Nanobody against the YlxR family protein from Geodermatophilaceae: what each substitution does at the interface

The target is a YlxR family protein from Geodermatophilaceae; the sequence used may be only one domain of it.

Target sequence: MLSDGVPHARTAAAGEEGSRVNPRTCIGCRRTADASELIRIVVDAADPGLVRVDLRRRLPGRGAHLHPTATCLEAATRKRAFVRALRTGSPVRTAEVERYVAEAHSSPTSNRDPIGDGSR

Starting nanobody, numbered sequentially along the chain rather than by an antibody scheme: QVQLQESGGGLVQPGGSLRLSCAASGFTPDYYSLRWYRQAPGEEREFVAFILWGVGRTNYADSVKGRFTISRDNGKNTLYLQMNSLKPEDTAVYFCVAKDVSNRYSWGQGTQVTVSS

Here is the predicted structure of the unmutated complex.
């Protein structure tokens, strides 16, 4: 069933978007996308409870992939997908992922956001 | 729901520059990338560039790397495509596109770019 309005032409195909085809499954929604469209997350090398965002895909260790949306983050958290996908024995702290997803839904500015002043 | 309206197309000489804009609204939380596609007469639509939501990653088709720059305005939900060093081969209708986690694409109506001497 063709469901997304691009008739399966592989959209100019997943590989033609300036990156090689490299499908990965989002641990939140369980759908597949090219790795370039997902964020890679890993356990920190020094802190086995800390989950890091690996924007450049260079950090060592087992990685998991996630759409940068609040919906997928919430689903991954609810399903305990971070622990399972990263195969860590420690409870995980996902604050860095949460911050990244929150920033993905806000605009970066040339000025610092007004914080705590209520007047800016 | 998603509304995408392109503007800024026109006629330009080879080697010239043009900036396309896309006013975008109506997103649900499941959208995560904004994109440009193009279609020349008689050809299939071709990927040009995408930007992930927020401060995220960009990606470009090889044919436009180094010449085109995709960006977003932080205050207006506006997507841009700066096109430099234009060639006749860049002549096409350019579409603003939004993609959600279900791989659903929402398309604008397109704006014509013509590169001709």
């Amino acid at each position: 069933m063709l469901s997304d309005g691009v008739p399966h032409a592989r959209t100019a195909a997943a590989g033609e978007e300036g990156s090689r085809v490299n499908p990965r499954t989002c641990i939140g929604c369980r759908r597949t996308a090219d790795a370039s469209e997902l964020i890679r997350i890993v356990v920190d090398a020094a802190d086995p409870g800390l989950v890091r965002v690996d924007l450049r895909r260079r950090l060592p260790g087992r990685g998991a992939h996630l759409h940068p949306t609040a919906t997928c983050l919430e689903a991954a958290t609810r399903k305990r997908a971070f622990v399972r996908a990263l195969r860590t024995g420690s409870p995980v702290r996902t604050a860095e992922v949460e911050r990244y997803v929150a920033e993905a839904h806000s605009s970066p500015t040339s000025n610092r956001d007004p914080i705590g002043d209520g007047s800016r | 729901q998603v509304q995408l309206q392109e503007s800024g197309g026109g006629l330009v000489q080879p080697g010239g520059s043009l900036r396309l804009s896309c006013a975008a609204s109506g997103f649900t939380p499941d959208y995560y990338s904004l994109r440009w596609y193009r279609q020349a007469p008689g050809e299939e639509r071709e990927f040009v560039a995408f930007i992930l939501w927020g401060v995220g990653r960009t990606n470009y088709a090889d044919s436009v790397k180094g010449r085109f720059t995709i960006s977003r305005d932080n205050g207006k939900n506006t997507l841009y495509l700066q096109m430099n060093s234009l060639k006749p081969e860049d002549t096409a209708v350019y579409f603003c596109v939004a993609k959600d986690v279900s791989n659903r694409y929402s398309w604008g109506q397109g704006t014509q770019v013509t590169v001709s001497s």

Every structure here, and every statement about better or worse binding, comes from computation and not from an experiment.

1. The first design carries one substitution, V55S, in CDR2 of the nanobody. Regarding the target, the V55S variant is predicted to be a much worse binder than the starting design, which therefore stays the best design so far. V55 has no steady contact with the target to begin with, so no lost contact accounts for the drop. With S55 in place, the model can't settle on a reliable placement of the nanobody at all. A plausible reason is that serine is smaller and more polar than valine, which may suit the surroundings of this loop poorly.

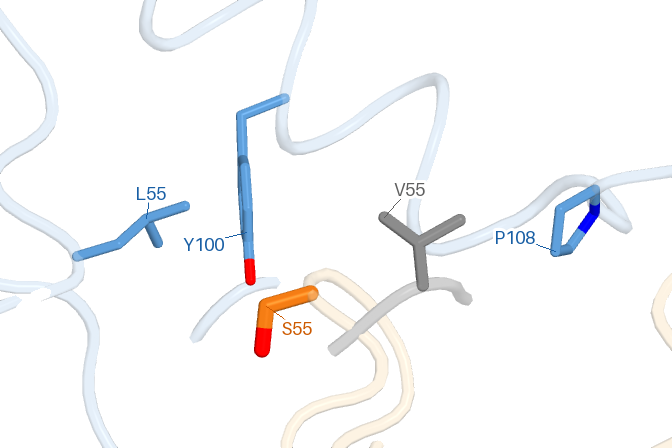
Close-up of V55S, with the old side chain gray, the new one orange and target residues L55, Y100 and P108 blue, the variant laid onto the earlier design's pose. Each close-up shows one of several predicted models, with close polar atoms joined by dashes; the text goes by what most predictions agree on, which may be fewer bonds.

2. Next is F50M, also in CDR2. In the F50M variant, the bond with the target is predicted to be far weaker than in the best design so far, so F50 is kept. In that design, F50 lies against S36 and E37, two neighboring residues in a helix of the target. Methionine is also nonpolar and fairly large, but it has no aromatic ring, and the loss of that ring probably matters here. The modelled complex with M50 isn't dependable enough to read any new contacts from it.

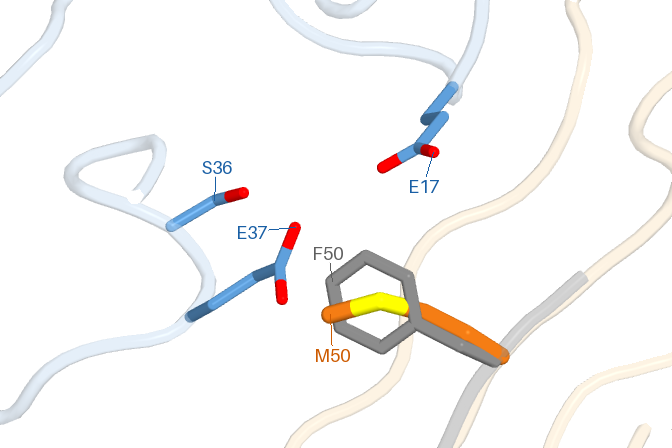
Close-up of F50M with target residues E17, S36 and E37, the variant laid onto the earlier design's pose.

3. This design changes two CDR3 residues together, K99D and Y105K. K99D plus Y105K, compared with the best design so far, is predicted to reduce affinity for the target, and neither substitution is carried forward. Before the change, K99 forms a salt bridge with the target's E37, while Y105 rests against D4 and V6 near the start of the target chain. Afterwards D99 has no lasting contact, K105 only grazes D117, and the nanobody sits in a different pose. An acidic D99 would be expected to repel E37 rather than pair with it, though the pair of changes can't be separated.

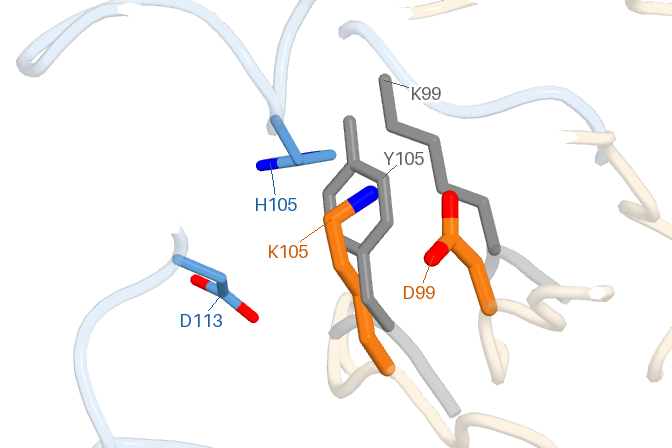
Close-up of Y105K and K99D with target residues H105 and D113, the old binder laid onto the new pose.

4. Here P29S in CDR1 is combined with Y105G in CDR3. Predicted binding of the nanobody after P29S and Y105G is worse than that of the best design so far, which remains unchanged. P29 starts with only light contact to the target's T69, T71 and H105, and S29 has no steady contact. Y105 gives up its place against D4 and V6, and G105 makes only a slight contact with I115 in a different overall pose. Glycine has no side chain to replace what tyrosine offers, which may contribute, but the design doesn't show which substitution costs more.

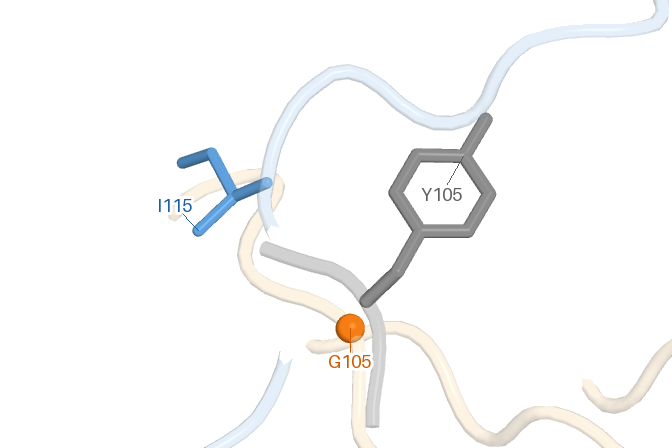
Close-up of Y105G with target residue I115, the old binder laid onto the new pose.

5. R57N shortens a basic side chain in CDR2. Regarding the target, the R57N variant is predicted to be a far worse binder than the best design so far, so R57 stays. The R57 side chain hydrogen-bonds to the target's backbone at S36 and L38, on either side of E37. Asparagine can form hydrogen bonds too, but it is shorter and uncharged, so it probably can't do the same job from this position. No trustworthy pose comes out of the modelling with N57.

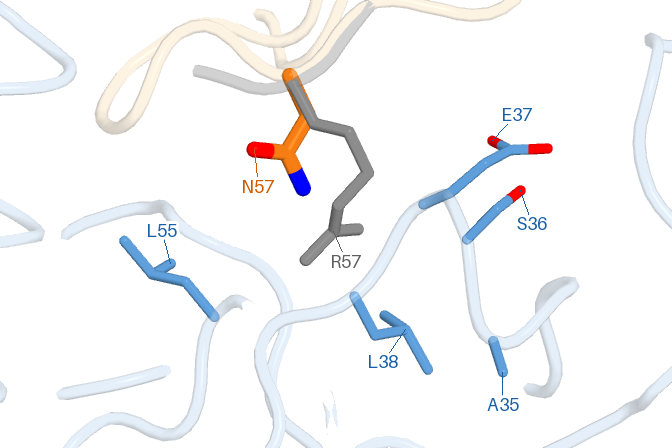
Close-up of R57N with target residues A35, S36, E37, L38 and L55, the variant laid onto the earlier design's pose.

6. Y32F, in CDR1, removes a single hydroxyl group. In the Y32F variant, the bond with the target is predicted to be weaker than in the best design so far, and Y32 is retained. Y32 both hydrogen-bonds to E37 and lies against E37, H67 and P68. F32 keeps all three of those neighbors and adds T69, but the hydrogen bond is gone. The pose shifts, bringing F47 against E16 and giving R57 extra contacts at A35 and S36. Those gains don't rescue the prediction, which suggests that the polar link to E37 is worth having.

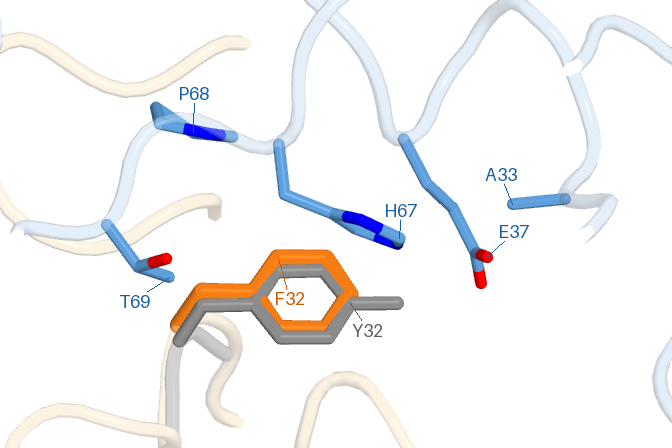
Close-up of Y32F with target residues A33, E37, H67, P68 and T69.

7. F50I returns to CDR2 position 50 with a branched nonpolar residue. F50I, compared with the best design so far, is predicted to reduce affinity for the target by a large margin, so it isn't adopted. The contact at stake is again the one F50 makes with S36 and E37. Isoleucine is nonpolar but smaller than phenylalanine and not aromatic. As with M50, the model fails to find a convincing placement, so being nonpolar alone doesn't appear to be enough at this position.

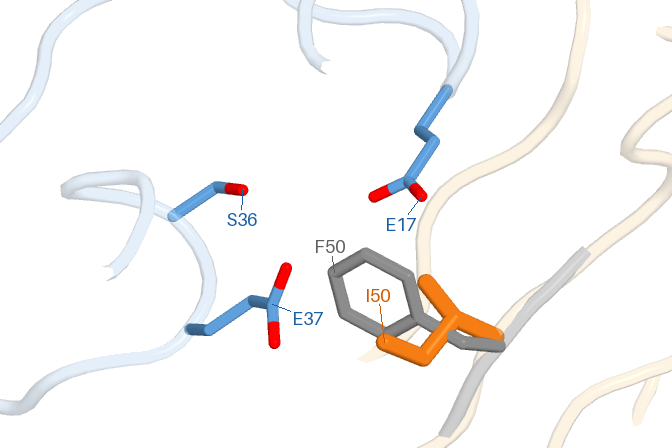
Close-up of F50I with target residues E17, S36 and E37, the variant laid onto the earlier design's pose.

8. N59L in CDR2 and N103E in CDR3 are made together. Predicted binding of the nanobody after N59L and N103E is far worse than that of the best design so far, and both asparagines are kept. Neither is a major contact at this stage: N59 lightly meets S19 and S36 of the target, and N103 does the same with T32. The combined variant has no reliable pose. Swapping one polar residue for a greasy one and another for an acidic one may both hurt, but these contacts don't reveal which matters.

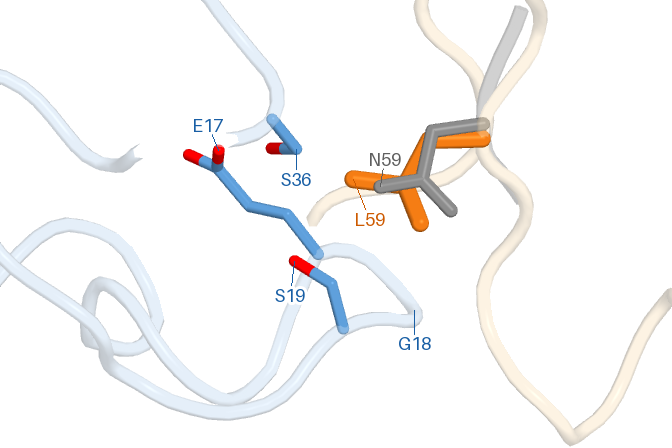
Close-up of N59L with target residues E17, G18, S19 and S36, the variant laid onto the earlier design's pose.

9. This design pairs P29F in CDR1 with V55Y in CDR2, adding two aromatic rings. Regarding the target, the P29F and V55Y variant is predicted to be a much worse binder than the best design so far, so P29 and V55 both remain. P29 has only light contacts with T69, T71 and H105, and V55 has none that last. Both replacements are much bulkier, so crowding is a possible explanation. The modelled placement is too uncertain to confirm it or to assign blame to either residue.

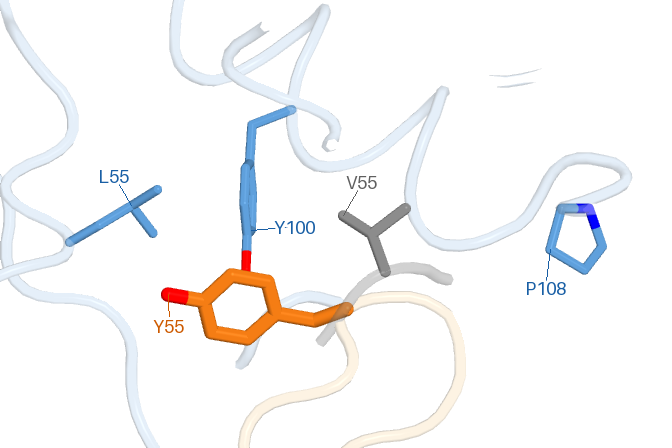
Close-up of V55Y with target residues L55, Y100 and P108.

10. Y32S cuts the CDR1 tyrosine down to a small polar residue. In the Y32S variant, the bond with the target is predicted to be far weaker than in the best design so far, which keeps Y32. Serine retains a hydroxyl group but loses the ring that covers E37, H67 and P68. The model then no longer places the nanobody with any assurance. Set beside the milder loss with F32, this suggests that the bulk of the ring matters at least as much as the hydroxyl.

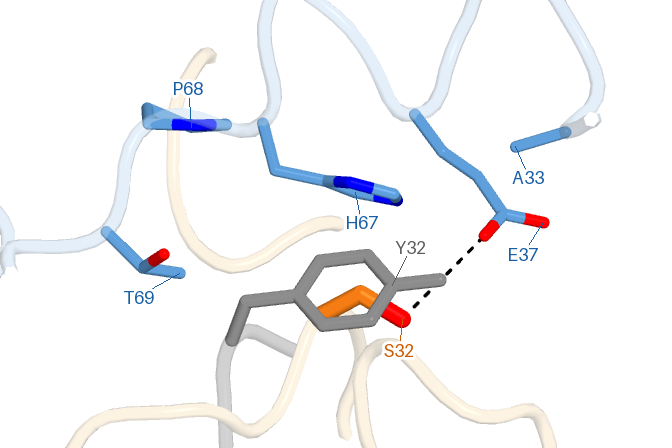
Close-up of Y32S with target residues A33, E37, H67, P68 and T69.

11. Two nearby CDR2 residues change here, W53V and V55I. W53V plus V55I, compared with the best design so far, is predicted to enhance affinity for the target, and both are carried forward. W53 sits on A104 and H105 in a target loop; the smaller V53 keeps only A104. Meanwhile I55 reaches I39 and Y100, where V55 had no steady partner. The pose shifts, and K99 and Y105 both pick up polar contacts with E17. The new nonpolar contacts of I55 may help, but the two substitutions aren't tested apart.

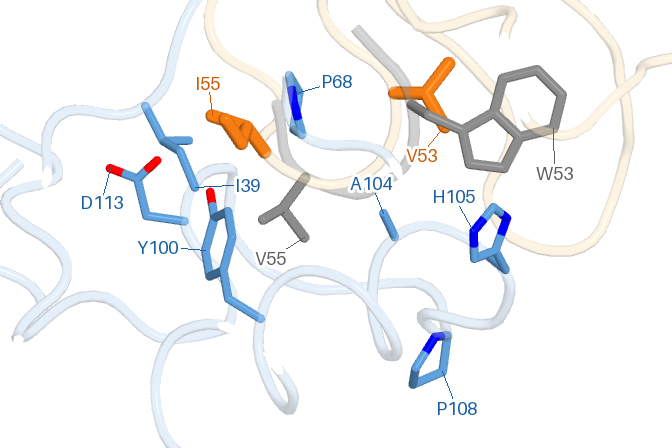
Close-up of V55I and W53V with target residues I39, P68, Y100, A104, H105, P108 and D113.

12. I55V restores the original CDR2 valine, and V101K puts a charge into CDR3. Predicted binding of the nanobody after I55V and V101K is far worse than that of the best design so far, so I55 and V101 stay. I55 had been touching I39 and Y100, while V101 lay against H67, T69 and C72. A charged lysine is probably a poor replacement for a nonpolar residue there, yet the return to valine could also contribute. With both in place, the predicted complex loses its well-defined pose.

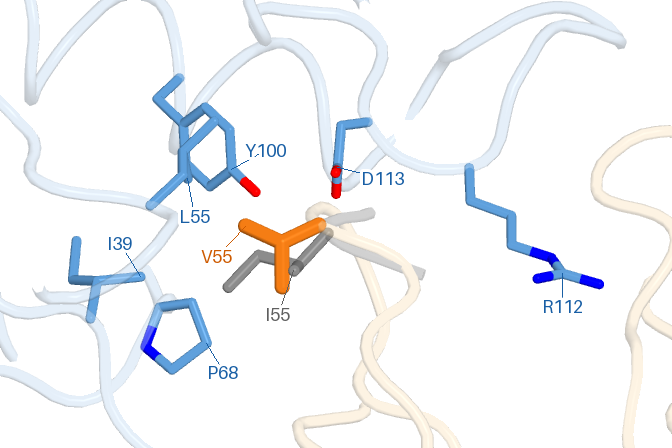
Close-up of I55V with target residues I39, L55, P68, Y100, R112 and D113, the variant laid onto the earlier design's pose.

13. G54N gives a side chain to a CDR2 glycine. Regarding the target, the G54N variant is predicted to be a better binder than the best design so far, and N54 joins V53 and I55 in the new best. G54 had only slight contact with A104 and P114. The N54 side chain hydrogen-bonds to the target's backbone at P68 and V101, which likely explains at least part of the gain. The pose shifts as well: R35 exchanges its salt bridge with E17 for one with E16, and K99 and Y105 lose their links to E17.

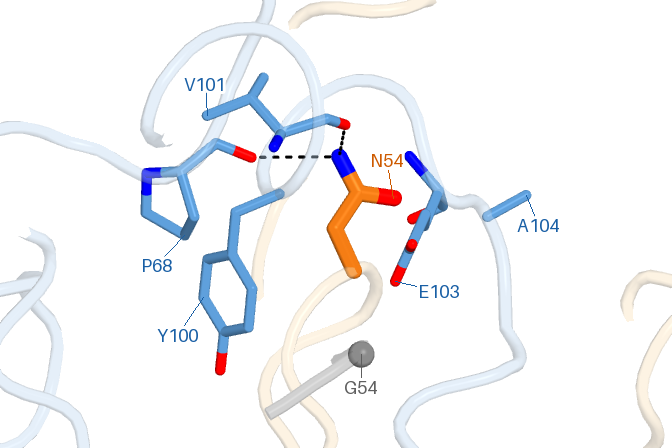
Close-up of G54N with target residues P68, Y100, V101, E103 and A104.

14. Y32R in CDR1 and L52Q in CDR2 both make the surface facing E37 more polar. In the Y32R and L52Q variant, the bond with the target is predicted to be far weaker than in the best design so far, and neither is kept. Y32 had been hydrogen-bonded to E37 and lying against E37, H67, P68 and T69; L52 also rested on E37. Arginine's positive charge might seem suited to an acidic neighbor, but it doesn't save this pair. Losing nonpolar surface may be the cost, though no dependable pose exists to check.

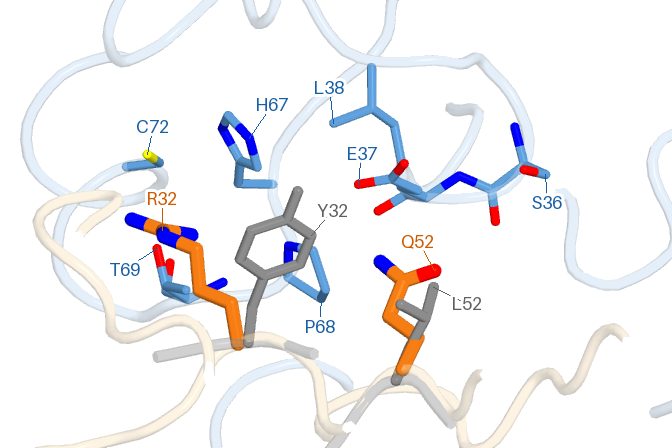
Close-up of Y32R and L52Q with target residues S36, E37, L38, H67, P68, T69 and C72, the variant laid onto the earlier design's pose.

15. D30L in CDR1 is combined with R57K in CDR2. D30L plus R57K, compared with the best design so far, is predicted to reduce affinity for the target, so D30 and R57 stay. D30 had a hydrogen bond to T71, which the nonpolar L30 can't make with its side chain; it rests against the target's R56 instead. R57 had bonded to the backbone at S36 and L38, while K57 bonds to the backbone at A104. The whole pose is different, so the individual costs can't be told apart.

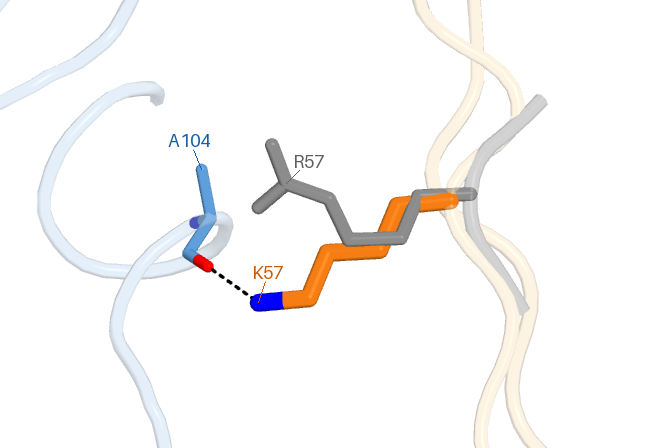
Close-up of R57K with target residue A104, the old binder laid onto the new pose.

16. Y32H and F50H place histidines in CDR1 and CDR2. Predicted binding of the nanobody after Y32H and F50H is worse than that of the best design so far, which is left as it was. H32 keeps the hydrogen bond to E37 and the contacts with E37, H67 and T69, but loses P68. H50 still touches S36 but no longer E37. R45 gains contact with P7 as the pose shifts. Histidine is smaller than either residue it replaces, which may explain the thinner contact, with the two effects still entangled.

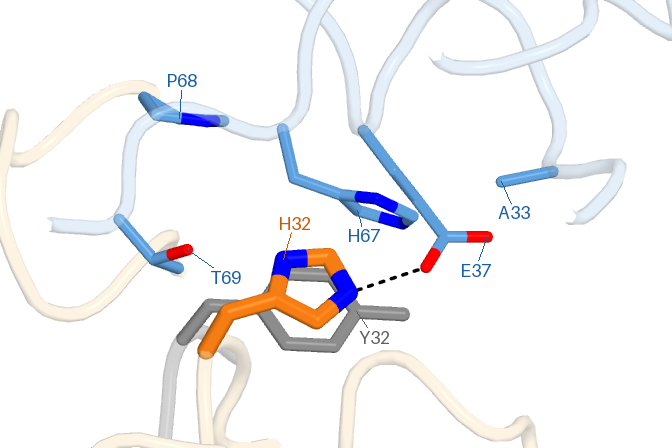
Close-up of Y32H with target residues A33, E37, H67, P68 and T69.

17. V53I adds a little nonpolar bulk in CDR2. Regarding the target, the V53I variant is predicted to be a better binder than the best design so far, and I53 is carried forward. The contacts don't explain why. V53 only lightly meets A104, and I53 does just the same. The pose shifts, and R35 even loses its salt bridge with E16, while its link to E37 remains. The benefit may come from subtler fit that a list of contacts doesn't capture.

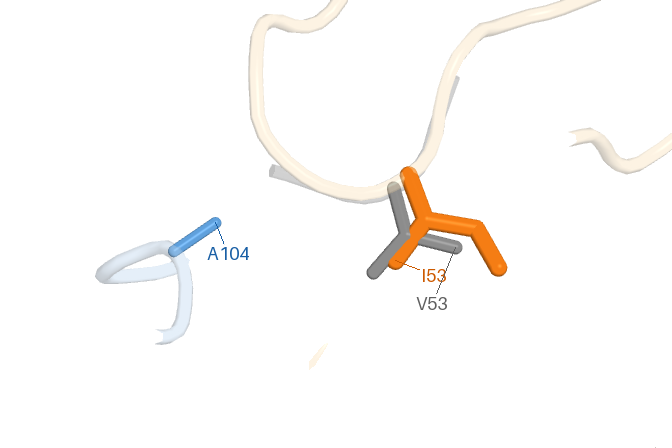
Close-up of V53I with target residue A104.

18. R35G removes a whole charged side chain from CDR1. In the R35G variant, the bond with the target is predicted to be far weaker than in the best design so far, so R35 stays. R35 forms a salt bridge with E37, and glycine has nothing with which to replace it. That loss of charge pairing is the likely reason, and the model no longer offers a believable pose for the nanobody.

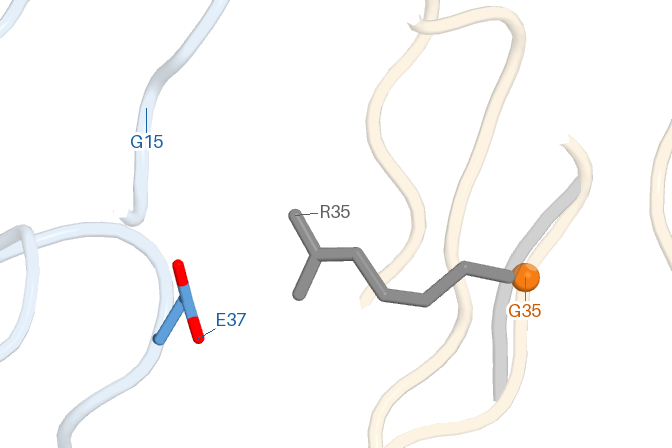
Close-up of R35G with target residues G15 and E37, the variant laid onto the earlier design's pose.

19. Y32V in CDR1 is paired with Y105R in CDR3. Y32V plus Y105R, compared with the best design so far, is predicted to reduce affinity for the target, and neither is kept. V32 still touches H67 and T69 but loses P68 and both kinds of contact with E37. R105 gains a salt bridge with E16, where Y105 had only brushed R10 to A13. N103 also loses its hydrogen bond to the backbone of T32 as the pose shifts. The new charge pair evidently doesn't offset the losses, and valine's small, nonpolar side chain may be part of the problem.

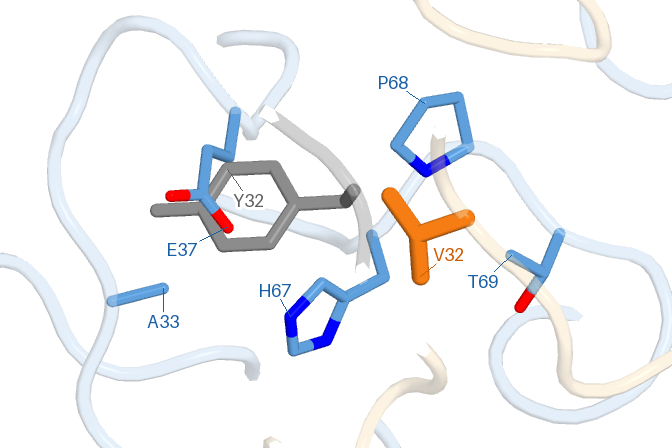
Close-up of Y32V with target residues A33, E37, H67, P68 and T69.

The best design overall is the one reached with V53I. It differs from the starting nanobody by W53I, G54N and V55I, all in CDR2, and is predicted to bind far better than the start.

Final nanobody sequence: QVQLQESGGGLVQPGGSLRLSCAASGFTPDYYSLRWYRQAPGEEREFVAFILINIGRTNYADSVKGRFTISRDNGKNTLYLQMNSLKPEDTAVYFCVAKDVSNRYSWGQGTQVTVSS

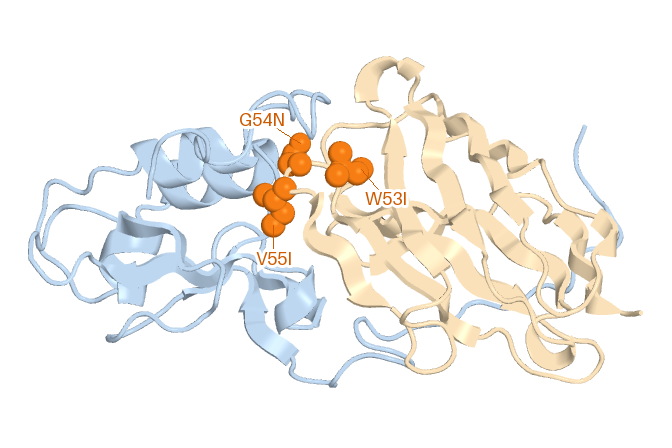
The whole final complex, with the target pale blue, the nanobody pale orange and the side chains that differ from the start shown as orange spheres.

What does this target want from a binder? The predictions favor building around E37, an acidic residue in a target helix. A basic residue at 35 pairs with it, and removing that residue alone is very costly. K99 also pairs with E37, though its reversal to aspartate was only tried alongside another change. Position 32 favors tyrosine, which combines a ring with a hydrogen bond to E37: losing the hydroxyl costs something, losing the ring as well costs more, and none of the replacements tried there helps, alone or in company.

Position 50 favors a large aromatic, nonpolar side chain against S36 and E37, since methionine and isoleucine each fail alone. Position 57 favors arginine, whose side chain holds the backbone beside E37; asparagine fails alone, and lysine comes out worse in a paired design.

In the rest of CDR2, asparagine at 54 is favored for its hydrogen bonds to the target backbone at P68 and V101. Isoleucine at 53 is favored over valine, for reasons the contacts leave open. Isoleucine at 55 looks suited to I39 and Y100, but its share of the gain was never isolated; serine there is predicted to be poor. It also seems prudent to keep V101 nonpolar against H67 and C72, and to avoid acidic residues facing E37, with the caution that these last two points rest on paired changes.